The binder covers a largely nonpolar patch on an endoflagellar protein from Chloroflexota, where one face of a helix lies beside a short strand and charged residues line the rim. It is an 89-residue minibinder that meets this surface with its second and third helices. All the structures and outcomes here come from computation, and none has been checked in the laboratory.

Target sequence: MIKLTRLNGSELWVNADLIEFLEATPDTVISLVDGKKIVVADPPERVVAAIIAYWRQINAVPRRFTYAERGHGEPNASGQSQPAPQEG

Starting binder sequence: SKEEEKKRFEKLVKKVKELYEKHRKIVEEKMFKFYMIILKLAKSVEDVRAIAINFIKRLKRLREKYGESFYSEEDAKEDDEFIEYLLQQ

Structure prediction before any mutation:
């Protein structure tokens, strides 16, 4: 999930896997694979940066050591099939 | 050096574009454009790696829905080898 901001300032969490494409007109419009459109206040570049950061986080648990490392320092370990969200 | 890092980044961007083109026939135009826009905004090798891995994951997810004729096991094995290559960069 990525956190974005609606035009009214409220928060919105979007599953990046459901995003089909983006438009800037002049607000950012996110088109989902089911045909729904979401208007957000974030500029397109920020939405893309959030998507990349999310993908880096879910791909950052490459060795499956989450059960050994959890209580250590950075607790951002997860047991999901996707890697846990963690910066690099 | 910074010149070597830039060359490595540009090489990987080119390889990911080739990955997209390899699958152009099975990837809808909207998905292709979406991943191209994201790749254009990548700033590091780590970004490019994450983008490519997610593209391949999306193809595998679509194969679960549409079957082997959409994205064959042979294609998936080739793409997994490319992921291994990316992880070494």
């Amino acid at each position: 999930m990525i956190k974005l901001t609606r035009l009214n300032g409220s928060e919105l969490w979007v599953n990046a896997d459901l995003i089909e494409f983006l438009e800037a007109t002049p607000d950012t419009v996110i088109s989902l694979v089911d045909g729904k459109k979401i208007v957000v206040a974030d500029p397109p570049e920020r939405v893309v940066a959030a998507i990349i950061a999310y993908w880096r986080q879910i791909n950052a648990v490459p060795r499956r050591f989450t059960y050994a490392e959890r209580g250590h320092g950075e607790p951002n370990a997860s047991g999901q099939s996707q890697p846990a969200p963690q910066e690099g | 050096s910074k010149e070597e890092e830039k060359k490595r980044f540009e090489k990987l961007v080119k390889k990911v574009k080739e990955l997209y083109e390899k699958h152009r026939k099975i990837v809808e135009e909207k998905m292709f454009k979406f991943y191209m826009i994201i790749l254009k905004l990548a700033k590091s090798v780590e970004d490019v790696r994450a983008i490519a891995i997610n593209f391949i994951k999306r193809l595998k997810r679509l194969r679960e829905k549409y079957g082997e004729s959409f994205y064959s096991e042979e294609d998936a094995k080739e793409d997994d080898e490319f992921i291994e290559y990316l992880l070494q960069q």

At the start, binder helix 2 lays F34 against the target's strand and Y35, I38 and L41 along the target's helix. Binder helix 3 gathers around target I52, W55 and R56, with a salt bridge from binder D47 to that arginine. Each trial mutates the reference, meaning the best binder so far, and is compared with it.

Trial 1 makes Y35F+R58Y, and predicted affinity decreases. Binder position 35 still rests on target W55 without its hydroxyl. On helix 3, however, binder R58 hydrogen-bonds to the backbone of target D17 and I19, and the tyrosine finds no lasting partner. Arginine is well suited to reaching backbone carbonyls, so its loss is the likelier cause, though the mutations are not tested separately.

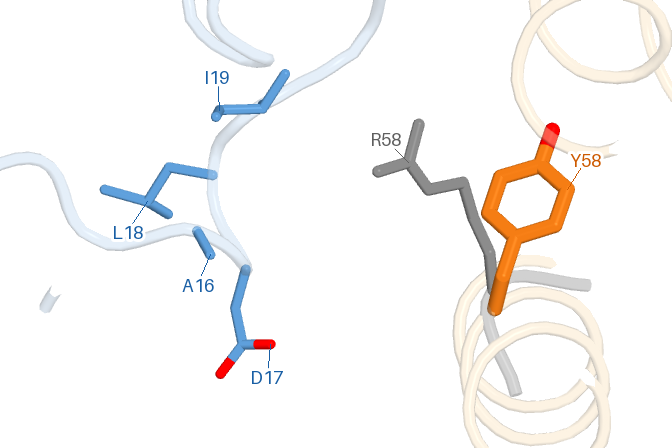
R58Y beside target A16, D17, L18 and I19, with the old side chain in gray, the new one in orange and target residues in blue. Only one of the repeated predictions is pictured each time, with dashes for its possible hydrogen bonds; the text counts only contacts that most of the models share.

Trial 2, K57G+R61F, leaves predicted affinity about the same. Binder helix 3 gives up the hydrogen bond from K57 to target N59 and the salt bridge from R61 to target D17, and neither replacement engages the target. These polar links may be worth little because water competes for them at the rim.

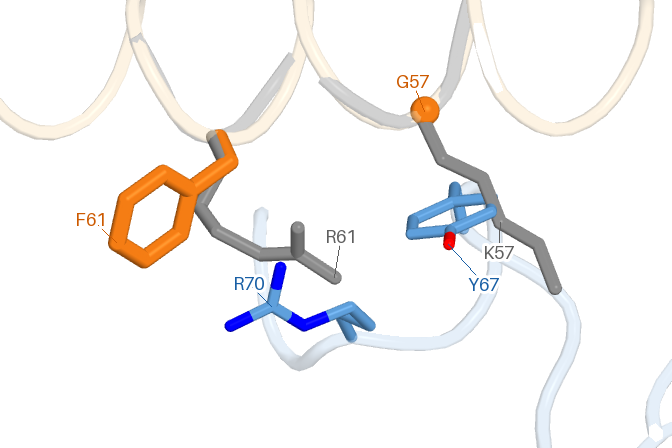
K57G+R61F with target Y67 and R70, the old binder overlaid on the new pose.

With I53S+R61K, trial 3 performs on a par with the reference in silico. Binder I53 leans on target N59, which the smaller serine only grazes. Lysine at binder position 61 keeps the positive charge but not the salt bridge to target D17, again suggesting that this bridge is dispensable.

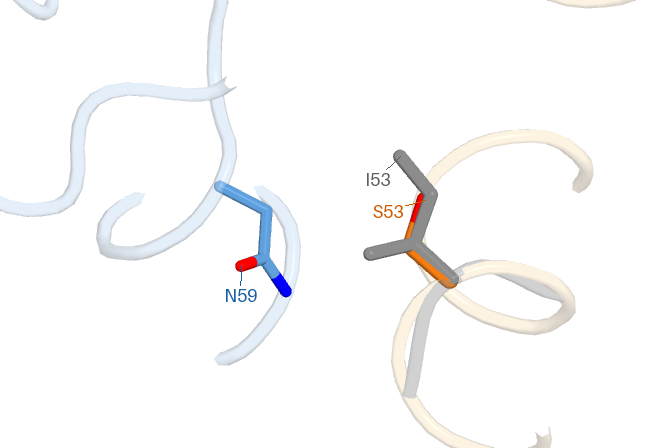
I53S next to target N59, the old binder overlaid on the new pose.

Trial 4 introduces I37F, and the variant is expected to be a stronger binder. The isoleucine on binder helix 2 has no consistent contact with the target, whereas phenylalanine reaches P44, E45 and V48 at the start of the target's helix. The pose adjusts, and binder F34 also picks up target L22. The larger ring probably helps by covering nonpolar proline and valine surface that isoleucine leaves open. I37F is carried forward in the new reference.

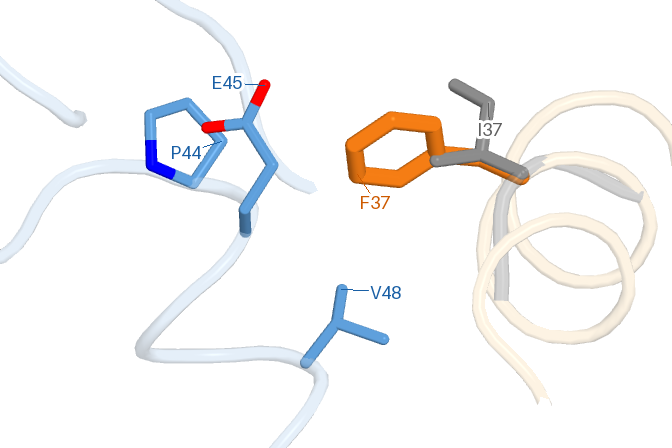
I37F with target P44, E45 and V48, the old binder superimposed on the new pose.

In trial 5, K33E+K43E makes no appreciable difference to predicted affinity. Binder position 33 lies on helix 2 and position 43 in the loop after it. Neither holds on to the target before or after the change, which may be why both tolerate a reversal of charge.

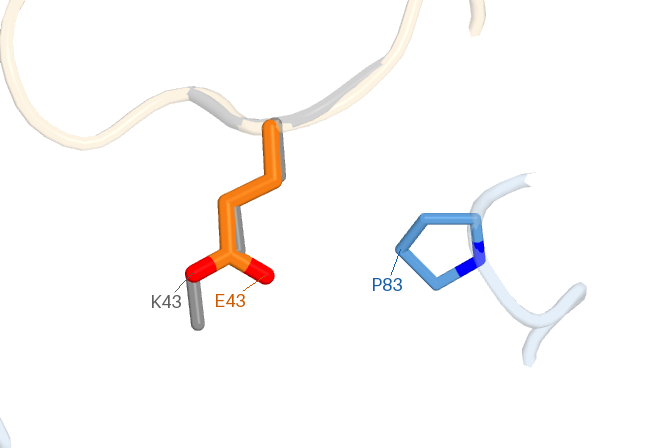
K43E near target P83, the old binder superimposed on the new pose.

Trial 6 tests N54L, and predicted affinity decreases sharply. In the reference, binder N54 on helix 3 both lies against target W55 and hydrogen-bonds to it. Leucine is of similar size and keeps the packing, but its side chain cannot form the bond. The pose moves, and binder I51 loses touch with the same tryptophan. The amide seems to help seat helix 3 in a way that extra hydrophobicity cannot replace.

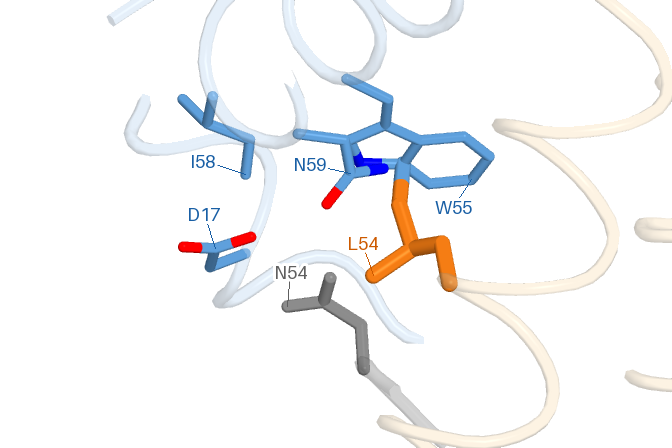
N54L among target D17, W55, I58 and N59.

The R24N+K33H variant of trial 7 is expected to bind about as well as the reference. These binder positions, on helices 1 and 2, stay clear of steady contact in either form. Binder F37 slips off target E45 as the pose changes, at no evident cost.

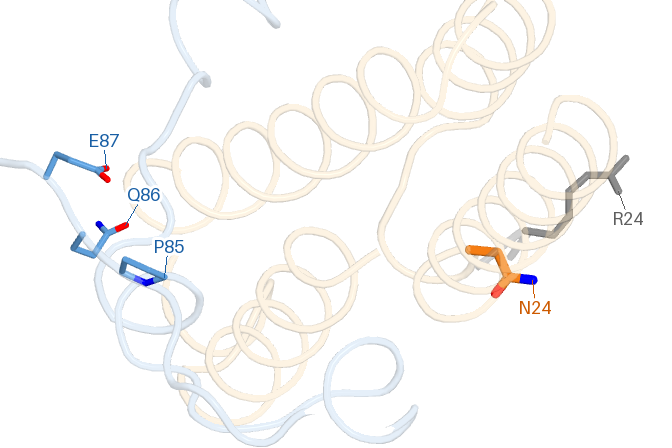
R24N with target P85, Q86 and E87.

Trial 8 makes K15L, and predicted affinity holds level. This position is on binder helix 1, away from the interface, and neither the lysine nor the leucine has a partner on the target.

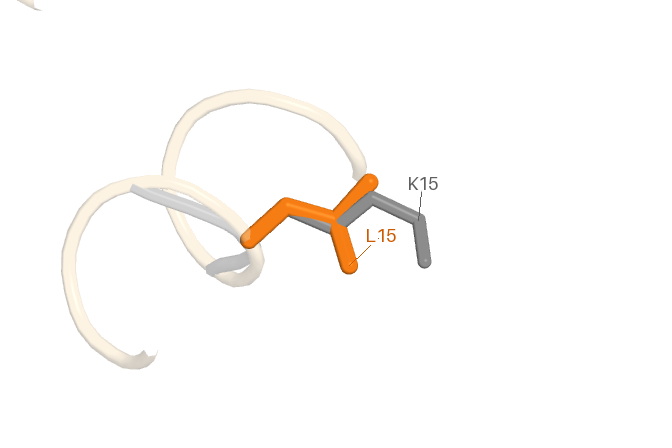
K15L with the old binder overlaid on the new pose and no target residue near enough to draw.

Trial 9, E10M+K17G, roughly matches the reference in silico. Both sites are also on binder helix 1 and form no stable contact with the target before or after. Glycine generally destabilizes a helix, but no penalty shows in this comparison.

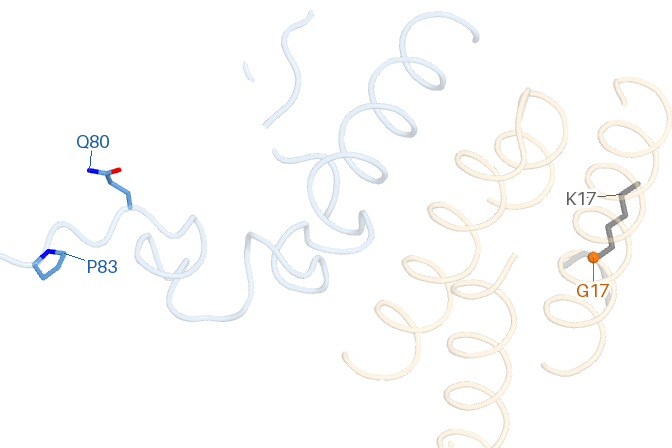
K17G with target Q80 and P83.

Trial 10 combines K43W+A50I and underperforms in silico. The tryptophan in the binder's loop merely brushes target Q82. Binder A50, on helix 3, sits against target W55 and R56, and isoleucine keeps both contacts, but binder E46 comes away from target R56 and binder I51 from target I52. The branched side chain may wedge the helices apart where a methyl group lets them lie close.

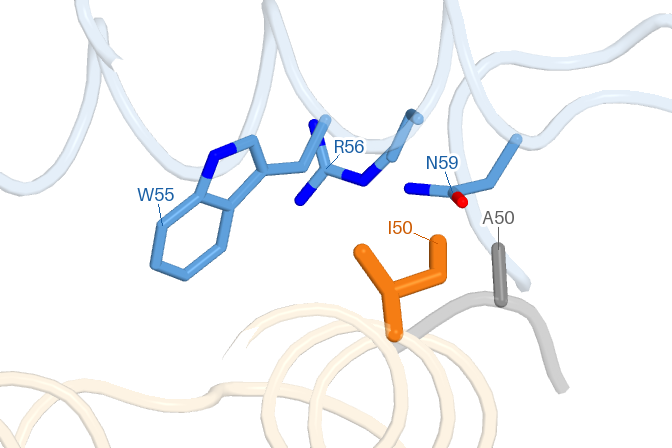
A50I against target W55, R56 and N59.

In trial 11, K43L+E46Y is expected to give a weaker binder. Binder position 43 remains out of contact. Binder E46, early in helix 3, lies along target R56, while the tyrosine hardly reaches it. Losing that packing, and perhaps the nearby negative charge, could explain the result, although an effect of the loop mutation cannot be excluded.

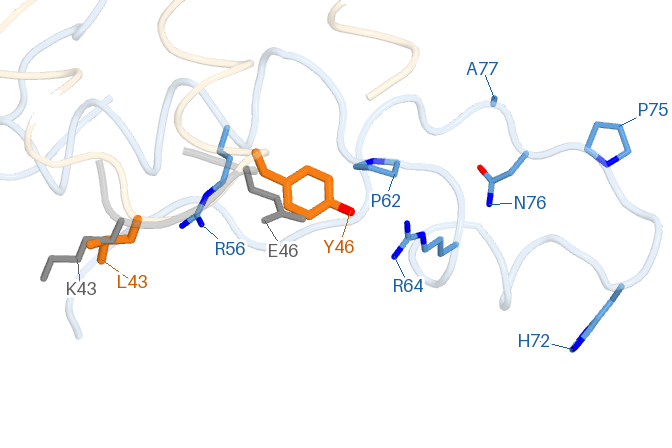
K43L+E46Y with target residues including R56, P62, R64 and H72.

Trial 12 makes A50Y+K57Q, which underperforms in silico by a wide margin. Glutamine preserves the hydrogen bond from binder position 57 to target N59. The tyrosine at binder position 50 meets target R56 and N59 and gives up alanine's contact with W55. In the altered pose, binder F34 gains target W55 and binder F37 loses target E45. The ring is plausibly too large for the space that alanine occupies.

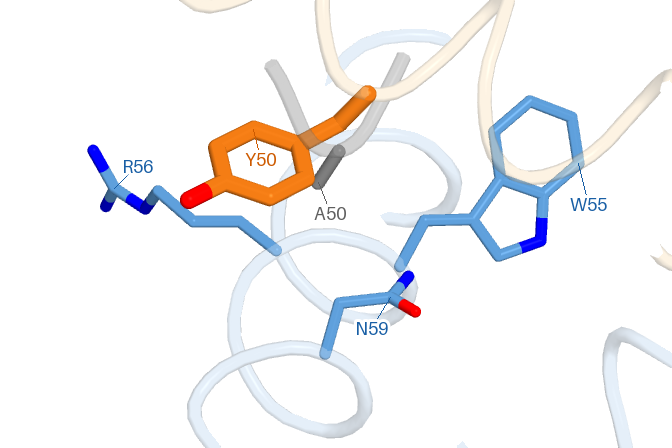
A50Y beside target W55, R56 and N59.

With F37W+A50L in trial 13, predicted affinity decreases steeply. Tryptophan at binder position 37 keeps target P44 but trades E45 and V48 for L22. Leucine at binder position 50 adds target N59 to its contacts, yet binder Y35, E46 and I51 part from target W55, R56 and I52, respectively. Either mutation could be responsible. Still, every variant that enlarges A50 fares worse, which points to a tight fit there even though none changes it alone.

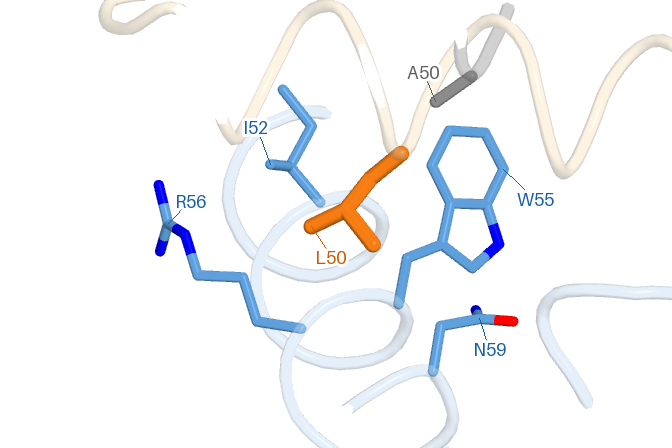
A50L among target I52, W55, R56 and N59.

Trial 14 introduces F34Y+Y35W and outperforms the reference in silico. Both helix 2 positions keep their partners: binder Y34 covers target I19, E20, F21 and L22, and binder W35 rests on target W55. The pose shifts, and binder K30 gains a salt bridge to target E23. The broader indole may pack better against the target's tryptophan, and the new bridge may contribute, but the effects cannot be separated. Both mutations join I37F in the reference.

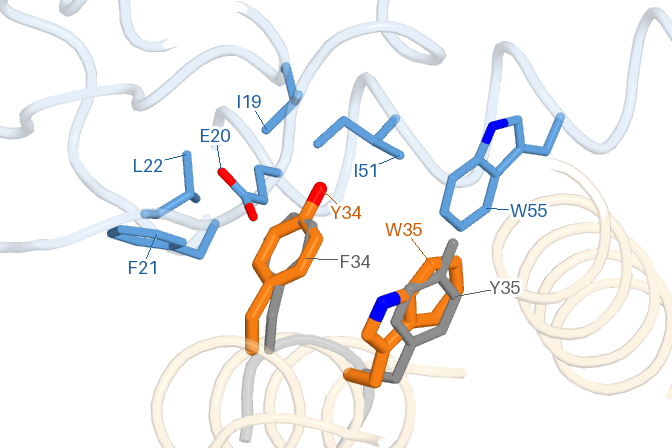
F34Y+Y35W with target I19, E20, F21, L22, I51 and W55.

Trial 15 tests Y34F+E46K, and predicted affinity is essentially unchanged. Phenylalanine at binder position 34 covers the same target residues as tyrosine, suggesting that the ring matters more than the hydroxyl. Binder K46 still lies against target R56 despite their like charges. Taken with trial 11, this hints that a flexible side chain able to pack there counts for more than its charge. Neither mutation is kept.

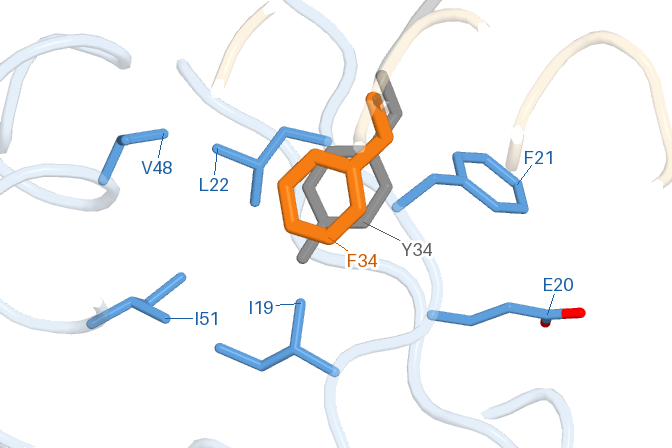
Y34F with target I19, E20, F21, L22, V48 and I51.

The F37N+S44Y variant of trial 16 is expected to be a much weaker binder. Where binder F37 spans target P44, E45 and V48, the small, polar asparagine only skims V48. Tyrosine at binder loop position 44 settles on target R56, which serine scarcely reaches, while binder E46 and A50 lose that arginine. Binder L41 also leaves target E45, though binder Y34 gains target I51. Removing the ring that helps in trial 4 is a likely cause, and the rearrangement around target R56 may add to it.

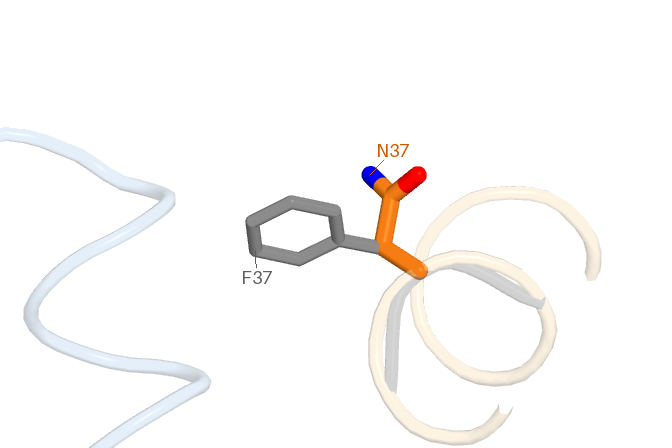
F37N with the old binder overlaid on the new pose and no target residue within drawing range.

Trial 17 makes Y34V, and predicted affinity decreases greatly. The binder's tyrosine stretches across target I19 through L22, whereas valine reaches only F21. As the sole mutation, it shows how much this position matters, probably because a short, branched side chain cannot cover the strand as a flat ring does.

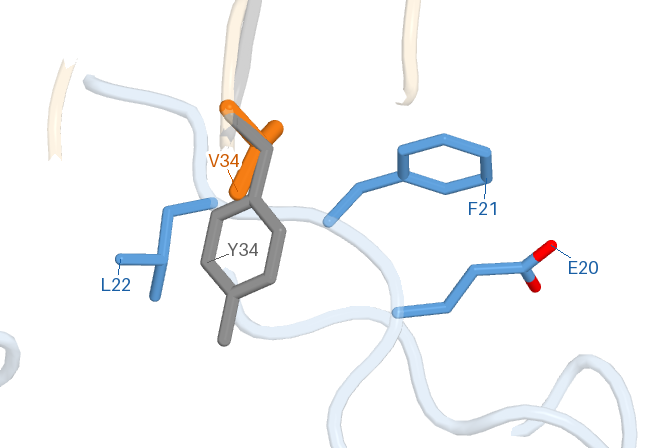
Y34V beside target E20, F21 and L22, the old binder superimposed on the new pose.

Trial 18, Y34V+I51L, heavily underperforms in silico. In the reference, binder Y34 covers the target's strand and binder I51, on helix 3, contacts target I52 and W55. The variant cannot be placed reliably on the target, so its contacts offer no explanation. Y34V is already very costly by itself, which leaves the effect of I51L unknown.

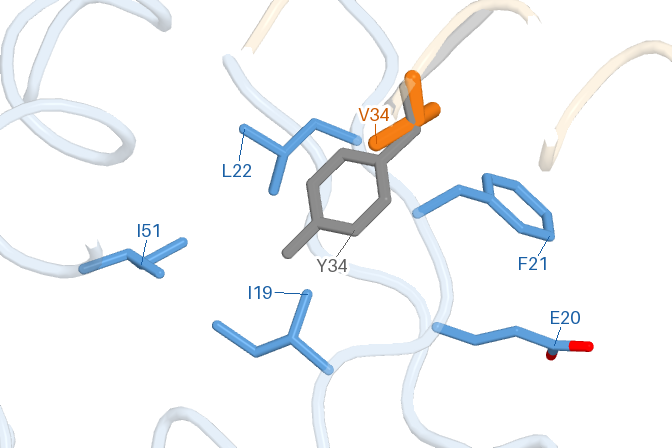
Y34V with target I19, E20, F21, L22 and I51, the variant overlaid on the earlier design's pose.

The best design overall is that of trial 14, carrying F34Y+Y35W+I37F. It is expected to be a much stronger binder than the starting design, and its interface is modelled with confidence.

Final binder sequence: SKEEEKKRFEKLVKKVKELYEKHRKIVEEKMFKYWMFILKLAKSVEDVRAIAINFIKRLKRLREKYGESFYSEEDAKEDDEFIEYLLQQ

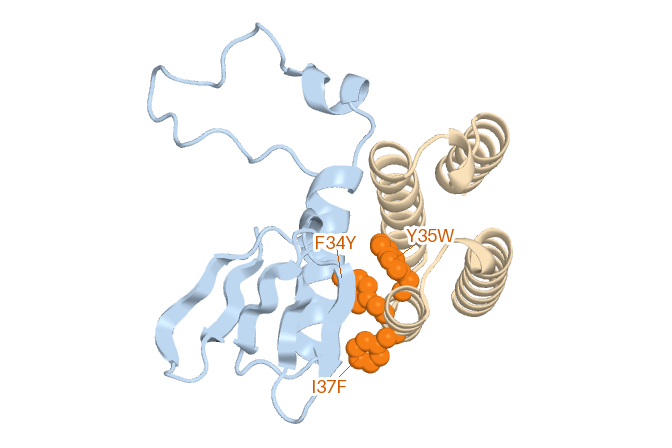
The whole final complex, with the target in pale blue, the binder in pale orange and the side chains of F34Y+Y35W+I37F as orange spheres.

Against this target, the predictions favor an aromatic face on binder helix 2. That means tyrosine or phenylalanine at 34 over target I19 through L22, phenylalanine at 37 over target P44, E45 and V48, and a ring at 35 against target W55, with W35 alongside Y34 the preferred pairing. Binder I38, L41 and I51 fill out the nonpolar contact with the target's helix, while binder K30 and D47 form salt bridges to target E23 and R56, although no trial isolates their contributions.

On binder helix 3, the predictions favor close fit and specific polar groups: a small alanine at 50, an asparagine at 54 beside target W55, a flexible side chain at 46 along target R56, and probably an arginine at 58 to reach the backbone of target D17 and I19. The changes tried on binder helix 1 and at positions 33, 53 and 61 make little difference. The substitutions to avoid are a small side chain at 34, leucine in place of the amide at 54 and, judging from combined mutations, a small polar residue at 37 or added bulk at 50.